Fitting a minibinder to a Hint domain-containing protein

How does a small protein grip a surface that is both oily and acidic? This site, on a Hedgehog/Intein (Hint) domain-containing protein from Paracoccaceae, mixes aromatic rings with carboxylates. Covering a ring is generally favorable, whereas covering a charge is costly unless a polar partner replaces the displaced water. All structures and outcomes here are computed, not measured.

The target sequence: MFMQDISRTSLHTAVAAPAAHAKTAPQTRLFSGLTAGTLVETATGWRGVETLRSGDRVQSFDGGLRQVVGLDRGWLLPGEAALLLVPGGAFDNCTDLTLAPDQHLLIDTEGDAELPDDAMALIPAAALVGFRGTSRLTKHQPVELITPLFADVEAIWTNSGTLLHCPAIKHGAGRLPQGDDFTRLDLTAARALLRRLDSRNSPLPAALRFA

The starting 65-residue binder: MKYGLRASVKFIDKDTGEEVIITFPLPPPTPNLTFEELGLKNIRKVVKHFLKKYGDNYEVFYKID

Co-folded model of the target and the binder:
Amino acid sequence: MFMQDISRTSLHTAVAAPAAHAKTAPQTRLFSGLTAGTLVETATGWRGVETLRSGDRVQSFDGGLRQVVGLDRGWLLPGEAALLLVPGGAFDNCTDLTLAPDQHLLIDTEGDAELPDDAMALIPAAALVGFRGTSRLTKHQPVELITPLFADVEAIWTNSGTLLHCPAIKHGAGRLPQGDDFTRLDLTAARALLRRLDSRNSPLPAALRFA
Amino acid sequence: MKYGLRASVKFIDKDTGEEVIITFPLPPPTPNLTFEELGLKNIRKVVKHFLKKYGDNYEVFYKID
């Protein structure tokens, strides 16, 4: 019975992946999406990302509820890639955070000298390995990955306090982040940024006042 | 919601007086950072992004509920 392969819409079937002789570097499969159980804020309260449906409204970084216009669901199978386990407190997250390696996070650049004009940057979760105790986590069971899709690129708040990138539906899931709102750093640049940030304290913006 | 505190940031255009309010959830404290410290770090992200995108001709106020 082949019903699983027929039901997937945006996940490329790995049938062509058995090309064991592949020397084609640009065809690297990406593992992105929020792991099932990740809590996101909706108009009706905090919900596991796996429970979302098109039409649900999710709290975005920009302060508005944004409507989910599509969802990509897929699986990370044992042996395909390691997840990242970010211990509570390591990235200013309140609890442990489990991330697929190509899932991107939106982080504050804190006025970094190499990125002086950027307020925020997108980094791949894989860049976090070794950052304040962050480690690889290998599951022995499939892990569901869910990518909410919006009309425009969004970053959404998770229960852990971390901002996670979600693509616009026109861009689709399973691709590197696209759009003009945020600078995306590759793995090397992201790791360099994290090392620089680890050695600094950022002050509050001068214009900020307590109401 | 078990830690349903929220932050609000208000931007007031210095020339027009127009107001924009952004409200977002705050996470509970970690062993390393208090609720206020985490709240201020997240408020900083929102303010910094807004001012970069729309310019810095705003008075900015925040509160934590």

Each candidate adds mutations to the working design, meaning the best binder so far, and is compared with it. Mutations always refer to the binder.

The first candidate carries F24K and K41A. The binder's Phe24, in a loop, rests on the target's Trp157, and its helical Lys41 forms a salt bridge with the target's Asp92. The pair produces looser predicted binding. No reliable pose emerges, and either the lost ring or the lost charge could be responsible.

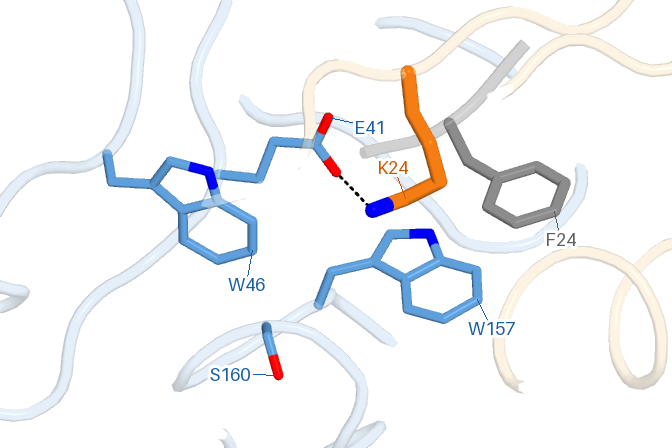
F24K near the target's Trp46 and Trp157, with the old side chain gray, the new one orange and target residues blue. The close-ups each come from a single predicted structure, whose polar contacts are dashed; a bond that most other predictions lack is treated as absent in the text.

Next come T30V, K48Y and K53R. The binder's loop residue Thr30 touches the target's Gly89, while on the helix Lys48 pairs with the target's Asp108 and Lys53 grazes its Asp62 and Asp181. Affinity is estimated to be lower than the working design's. The binder's placement is uncertain, though tyrosine plausibly suits these acids less than lysine does.

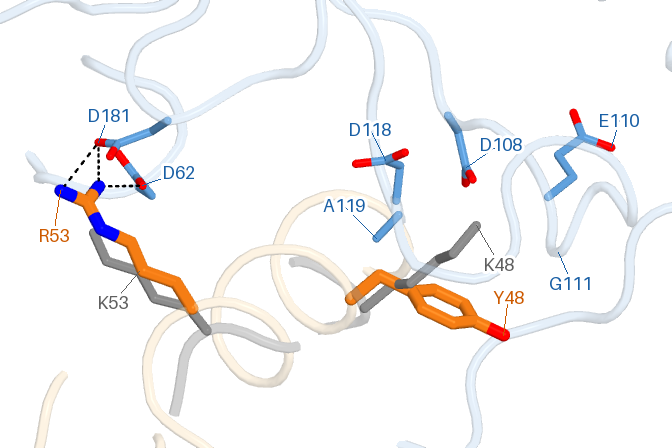
K48Y and K53R with the target's Asp62, Asp108, Glu110 and Asp181.

T30R, V46E and Y62R replace the binder's contacts with the target's Gly89, Phe61 and Leu208 to Phe210, respectively. My guess from the modelling is that they greatly weaken binding. There is no trustworthy pose to inspect, but putting charges against uncharged, largely oily surfaces is probably expensive.

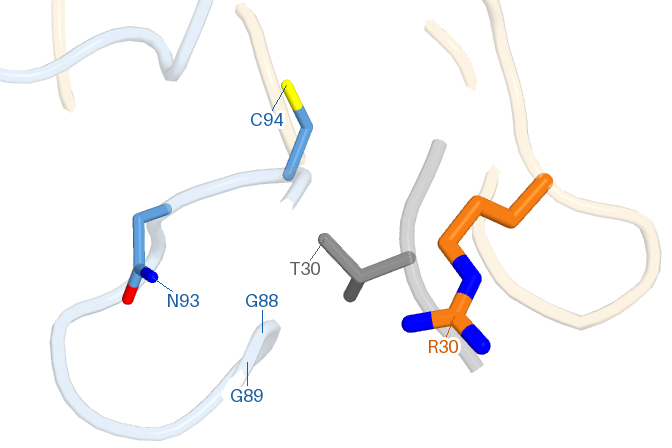
T30R, laid onto the earlier pose, near the target's Gly89 and Cys94.

Now consider F24Y, K45L and Y62F. The binder's Phe24 meets the target's Trp157, Lys45 lies against its Phe61, Asp108 and Met120, and Tyr62 against its Leu208 to Phe210. Binding is expected to decrease, and the pose is unresolved. Leucine may be a poor substitute for lysine, which offers both carbon for packing and a charge near the acid.

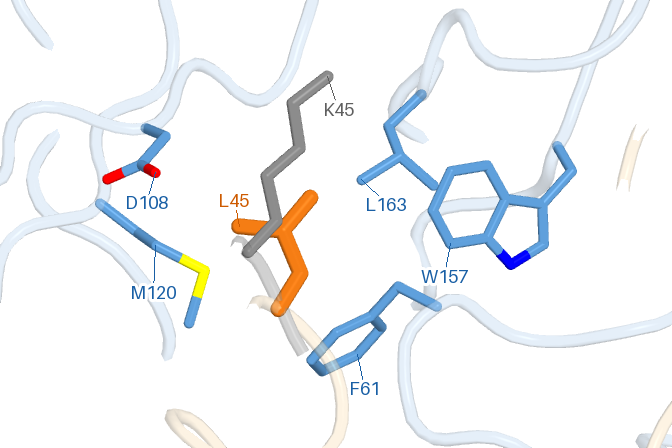
K45L with the target's Phe61, Asp108 and Met120.

Another candidate combines V20T, T23N and P27L. The binder's Val20 has no steady contact, Thr23 on the same strand makes a backbone hydrogen bond to the target's Gln59, and Pro27 sits on the target's Cys94 and Gly161. This variant is a stronger predicted binder and becomes the working design. The new residues hardly touch the target, but the binder's Thr30 and Pro31 gain contacts with the target's Asn93 and Gly88. The loop may settle better, though no single mutation can be credited.

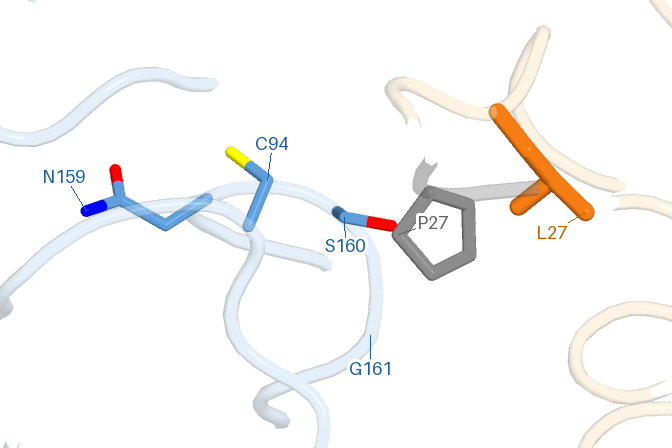
P27L near the target's Cys94, Ser160 and Gly161.

I22L, N32D and K41E alter a binder isoleucine lying on the target's Asp62, an asparagine hydrogen-bonded to the backbone of its Gly89, and the lysine paired with its Asp92. They produce much looser predicted binding, with no dependable pose. Repulsion is a reasonable suspect, since an acid now replaces that aspartate's partner.

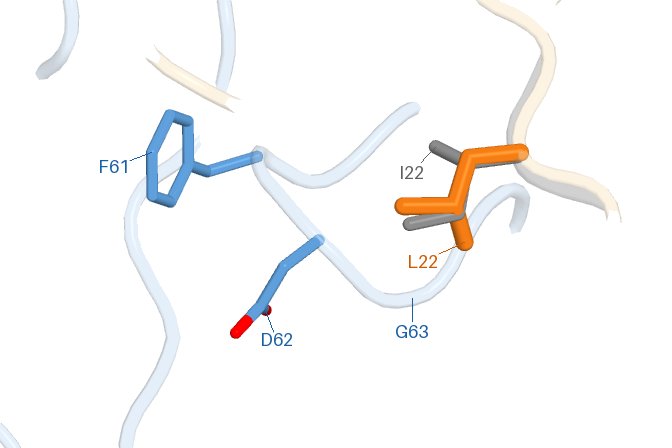
I22L, laid onto the earlier pose, near the target's Phe61 and Asp62.

P28F changes just one binder loop residue, a proline that packs against the target's Trp46, Cys94 and Ser160 and hydrogen-bonds to that serine through its backbone. Affinity is estimated to be far higher, and the mutation is carried forward. Phe28 keeps the same partners, so the likely gain is that a larger nonpolar side chain covers them more fully.

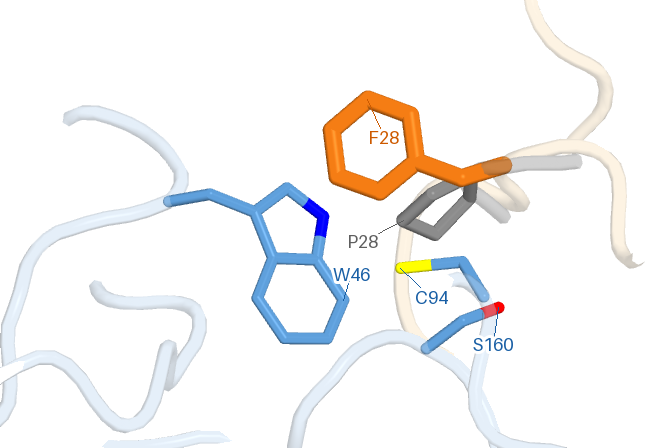
P28F with the target's Trp46, Cys94 and Ser160.

N23H, F28Y and P29Y follow. Besides that phenylalanine, they replace the binder's Asn23 and Pro29, which only brush the target near Gln59 and Cys94. I would guess from the prediction that they weaken binding. The binder's Tyr28 keeps the target's Trp46 but loses Cys94 and Ser160, while the other new residues remain marginal. Perhaps the hydroxyl fits poorly, or the neighboring mutation reshapes the loop.

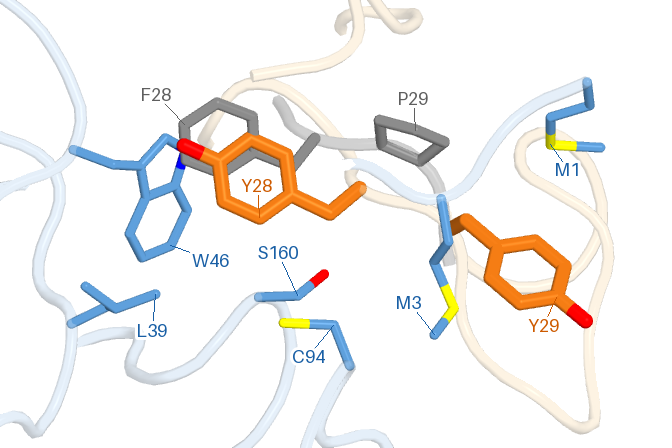
F28Y and P29Y with the target's Trp46, Cys94 and Ser160.

N23T and L27P restore starting residues at two lightly touching binder positions, while F28D replaces the ring on the target's Trp46. Binding is expected to fall sharply. The restored residues regain their old contacts, but the binder's Asp28 loses the tryptophan and the pose moves. A short, charged side chain probably cannot cover this nonpolar patch.

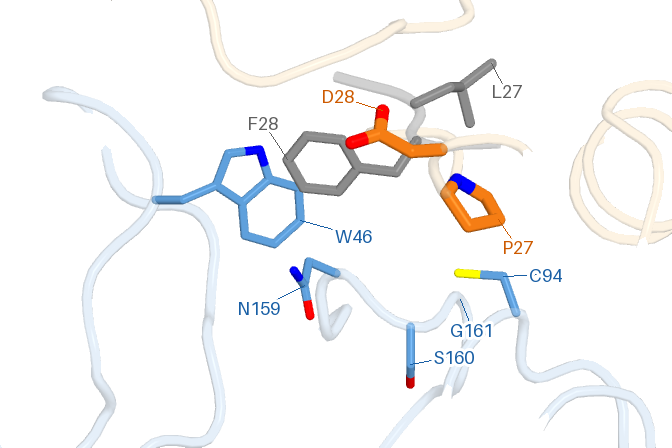
F28D and L27P with the target's Trp46, Cys94 and Gly161.

P31T and K41M act on the binder's proline against the target's Gly88 and Gly89 and its lysine against the target's Asp92. This variant is a far weaker predicted binder, and it cannot be placed reliably. Methionine has roughly lysine's reach but no charge, and threonine lacks proline's rigidity, so either could matter.

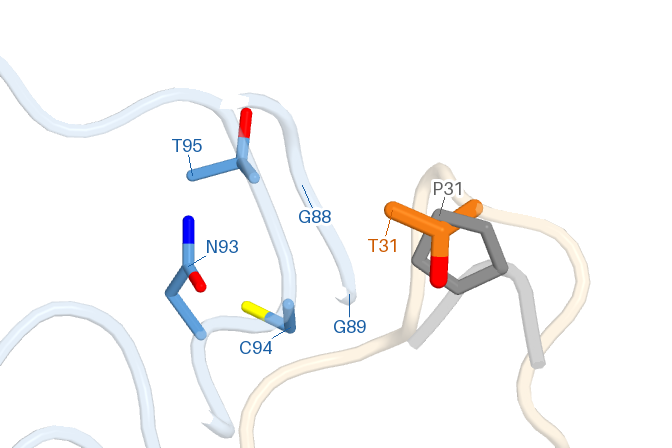
P31T near the target's Gly88 and Gly89.

F24S and N32H replace binder residues resting on the target's Trp157 and Gly89. Together they produce looser predicted binding. In a shifted pose, the binder's His32 hydrogen-bonds to the backbone of the target's Gly88, but Ser24 only skims the tryptophan. The new bond apparently does not repay the lost packing.

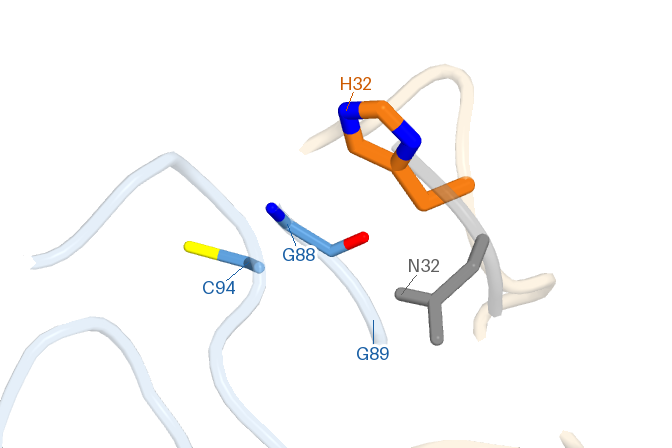
N32H, with the old binder laid onto the new pose, near the target's Gly88 and Gly89.

With R6Q and F28L, the binder gives up an arginine paired with the target's Glu41 and the ring on the target's Trp46. Affinity is estimated to be close to that of the working design, which stays in place. The salt bridge disappears, while the binder's Leu28 keeps phenylalanine's contacts. This suggests that nonpolar bulk counts more than aromaticity here and that the bridge is dispensable, unless the two effects cancel.

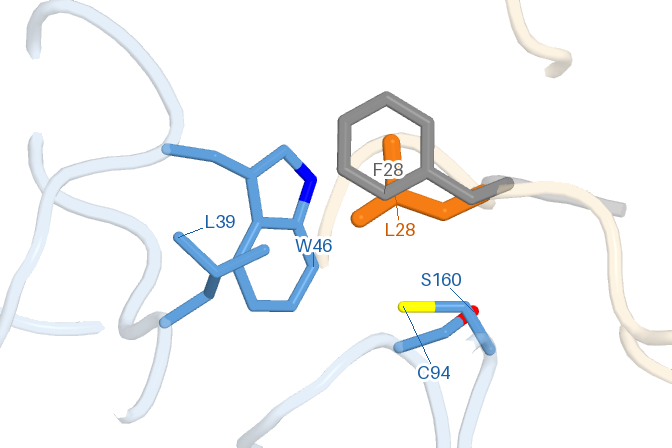
F28L with the target's Trp46, Cys94 and Ser160.

H49S alone changes a binder helix residue that packs against the target's Phe61, Asp62 and Phe182 and hydrogen-bonds to the aspartate. My reading of the prediction is that it greatly weakens binding. Serine retains the hydrogen bond but no longer reaches the target's Phe182, and the binder shifts. Histidine's value probably lies in filling the space while also satisfying the acid.

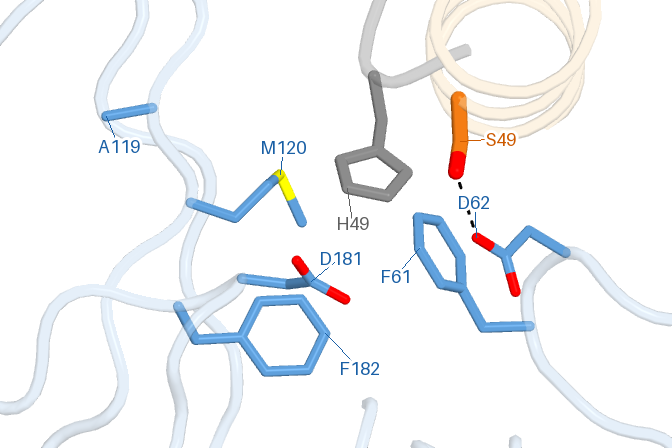
H49S with the target's Phe61, Asp62 and Phe182.

F24W, K45N and H49Y change that histidine, the binder's ring on the target's Trp157, and its Lys45, which in the working design also pairs with the target's Asp92. Binding is expected to drop steeply. No credible pose remains, so crowding by the larger rings and loss of the charge are both possible explanations.

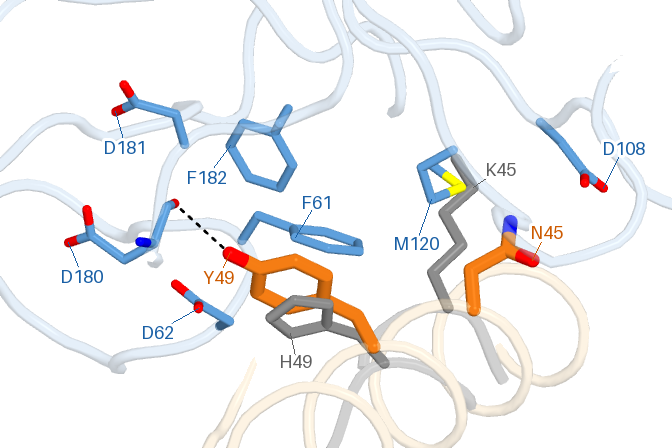
H49Y and K45N with the target's Phe61, Asp62, Asp108 and Phe182.

A7P and F35L lie in a strand and the helix of the binder, where neither old residue steadily touches the target. The variant is a stronger predicted binder and becomes the working design. Neither new residue makes steady contact either, although the binder's Arg44 switches its salt bridge from the target's Asp108 to Glu110. The contacts do not really explain the gain.

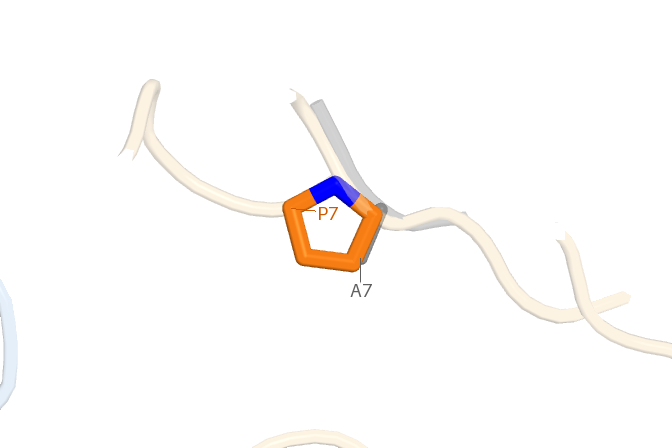
A7P, with no target residue close enough to be drawn.

P31I and L33V replace the binder's proline on the target's Gly88 and Gly89 and a loop leucine that grazes its Asp92 and Leu204. They produce much looser predicted binding. Neither replacement holds a contact, and the binder's Lys41 stops packing on that aspartate. As with threonine earlier, a branched residue may fail to preserve the loop shape that proline sets.

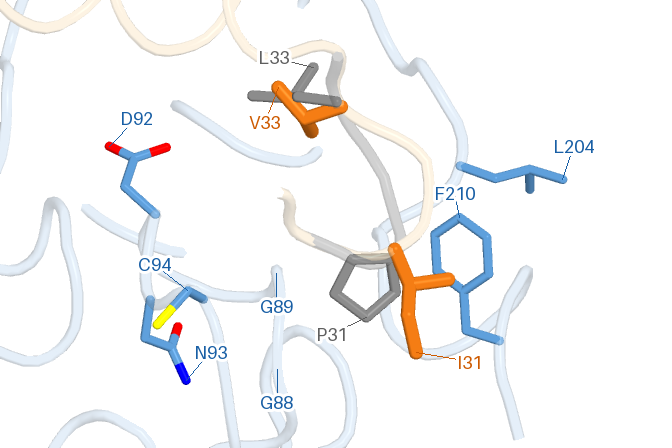
P31I and L33V with the target's Gly88, Gly89, Asp92 and Leu204.

Next are F24M, L27P and V60I. The binder's Phe24 covers the target's Trp157, while its Leu27 and Val60 just reach the target's Ser160 and Phe210. Affinity is estimated to be lower. Methionine still lies on the tryptophan, proline stays marginal and isoleucine makes no steady contact. These differences are too small to identify a cause.

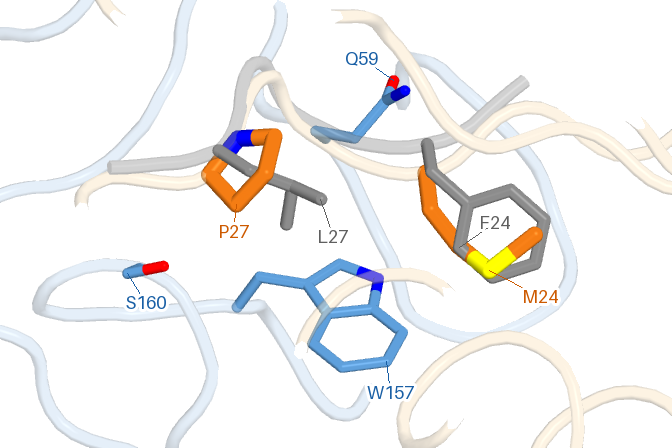
F24M and L27P with the target's Gln59, Trp157 and Ser160.

In the L26Y and E37K candidate, the binder's Leu26 starts out hydrogen-bonded through its backbone to the target's Glu41 and Trp46, and its Glu37 leans on the target's Leu204. My guess from the models is that the pair weakens binding. Tyrosine keeps the backbone bonds, but the new lysine loses contact, and the binder's Arg44 returns to the target's Asp108. That rearrangement near the helix may account for the decline.

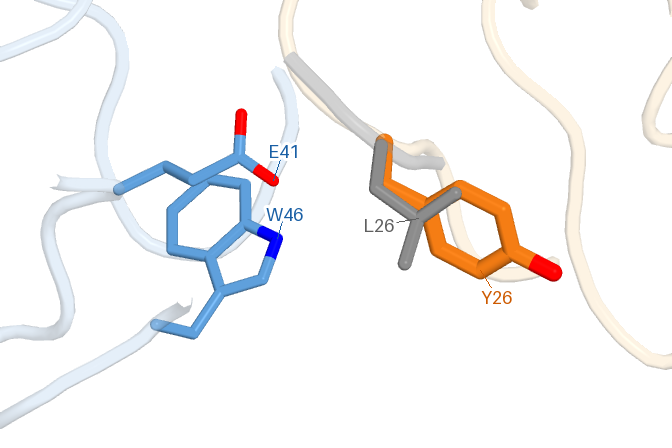
L26Y with the target's Glu41 and Trp46.

The best design overall carries A7P, V20T, T23N, P27L, P28F and F35L. Its predicted binding is far stronger than the starting binder's, and its interface is modelled with confidence.

Its sequence: MKYGLRPSVKFIDKDTGEETIINFPLLFPTPNLTLEELGLKNIRKVVKHFLKKYGDNYEVFYKID

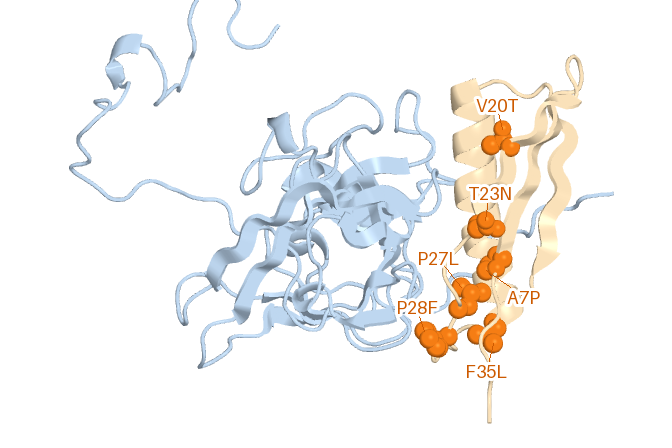
The final complex, with the target pale blue, the binder pale orange and side chains that differ from the start as orange spheres.

The predictions favor a binder that covers this target's nonpolar patches with a loop and meets its acids with a helix. The clearest evidence comes from two binder positions changed alone. Position 28 wants a bulky nonpolar side chain, phenylalanine or probably leucine, against the target's Trp46 and Cys94. Position 49 favors histidine, which spans the target's Phe61 and Phe182 while hydrogen-bonding to Asp62.

Other preferences are less certain because they rest on combined mutations. The models favor keeping the binder's Phe24 on the target's Trp157 and its Pro31 on the target's Gly88 and Gly89. Along the helix they favor long, positive side chains, with the binder's Lys41 and Lys45 facing the target's Asp92, and its Arg44 and Lys48 facing the target's Asp108 and Glu110. They argue against putting charge on the oily patches, neutralizing or reversing those lysines, and shrinking a side chain merely because its hydrogen bond would survive.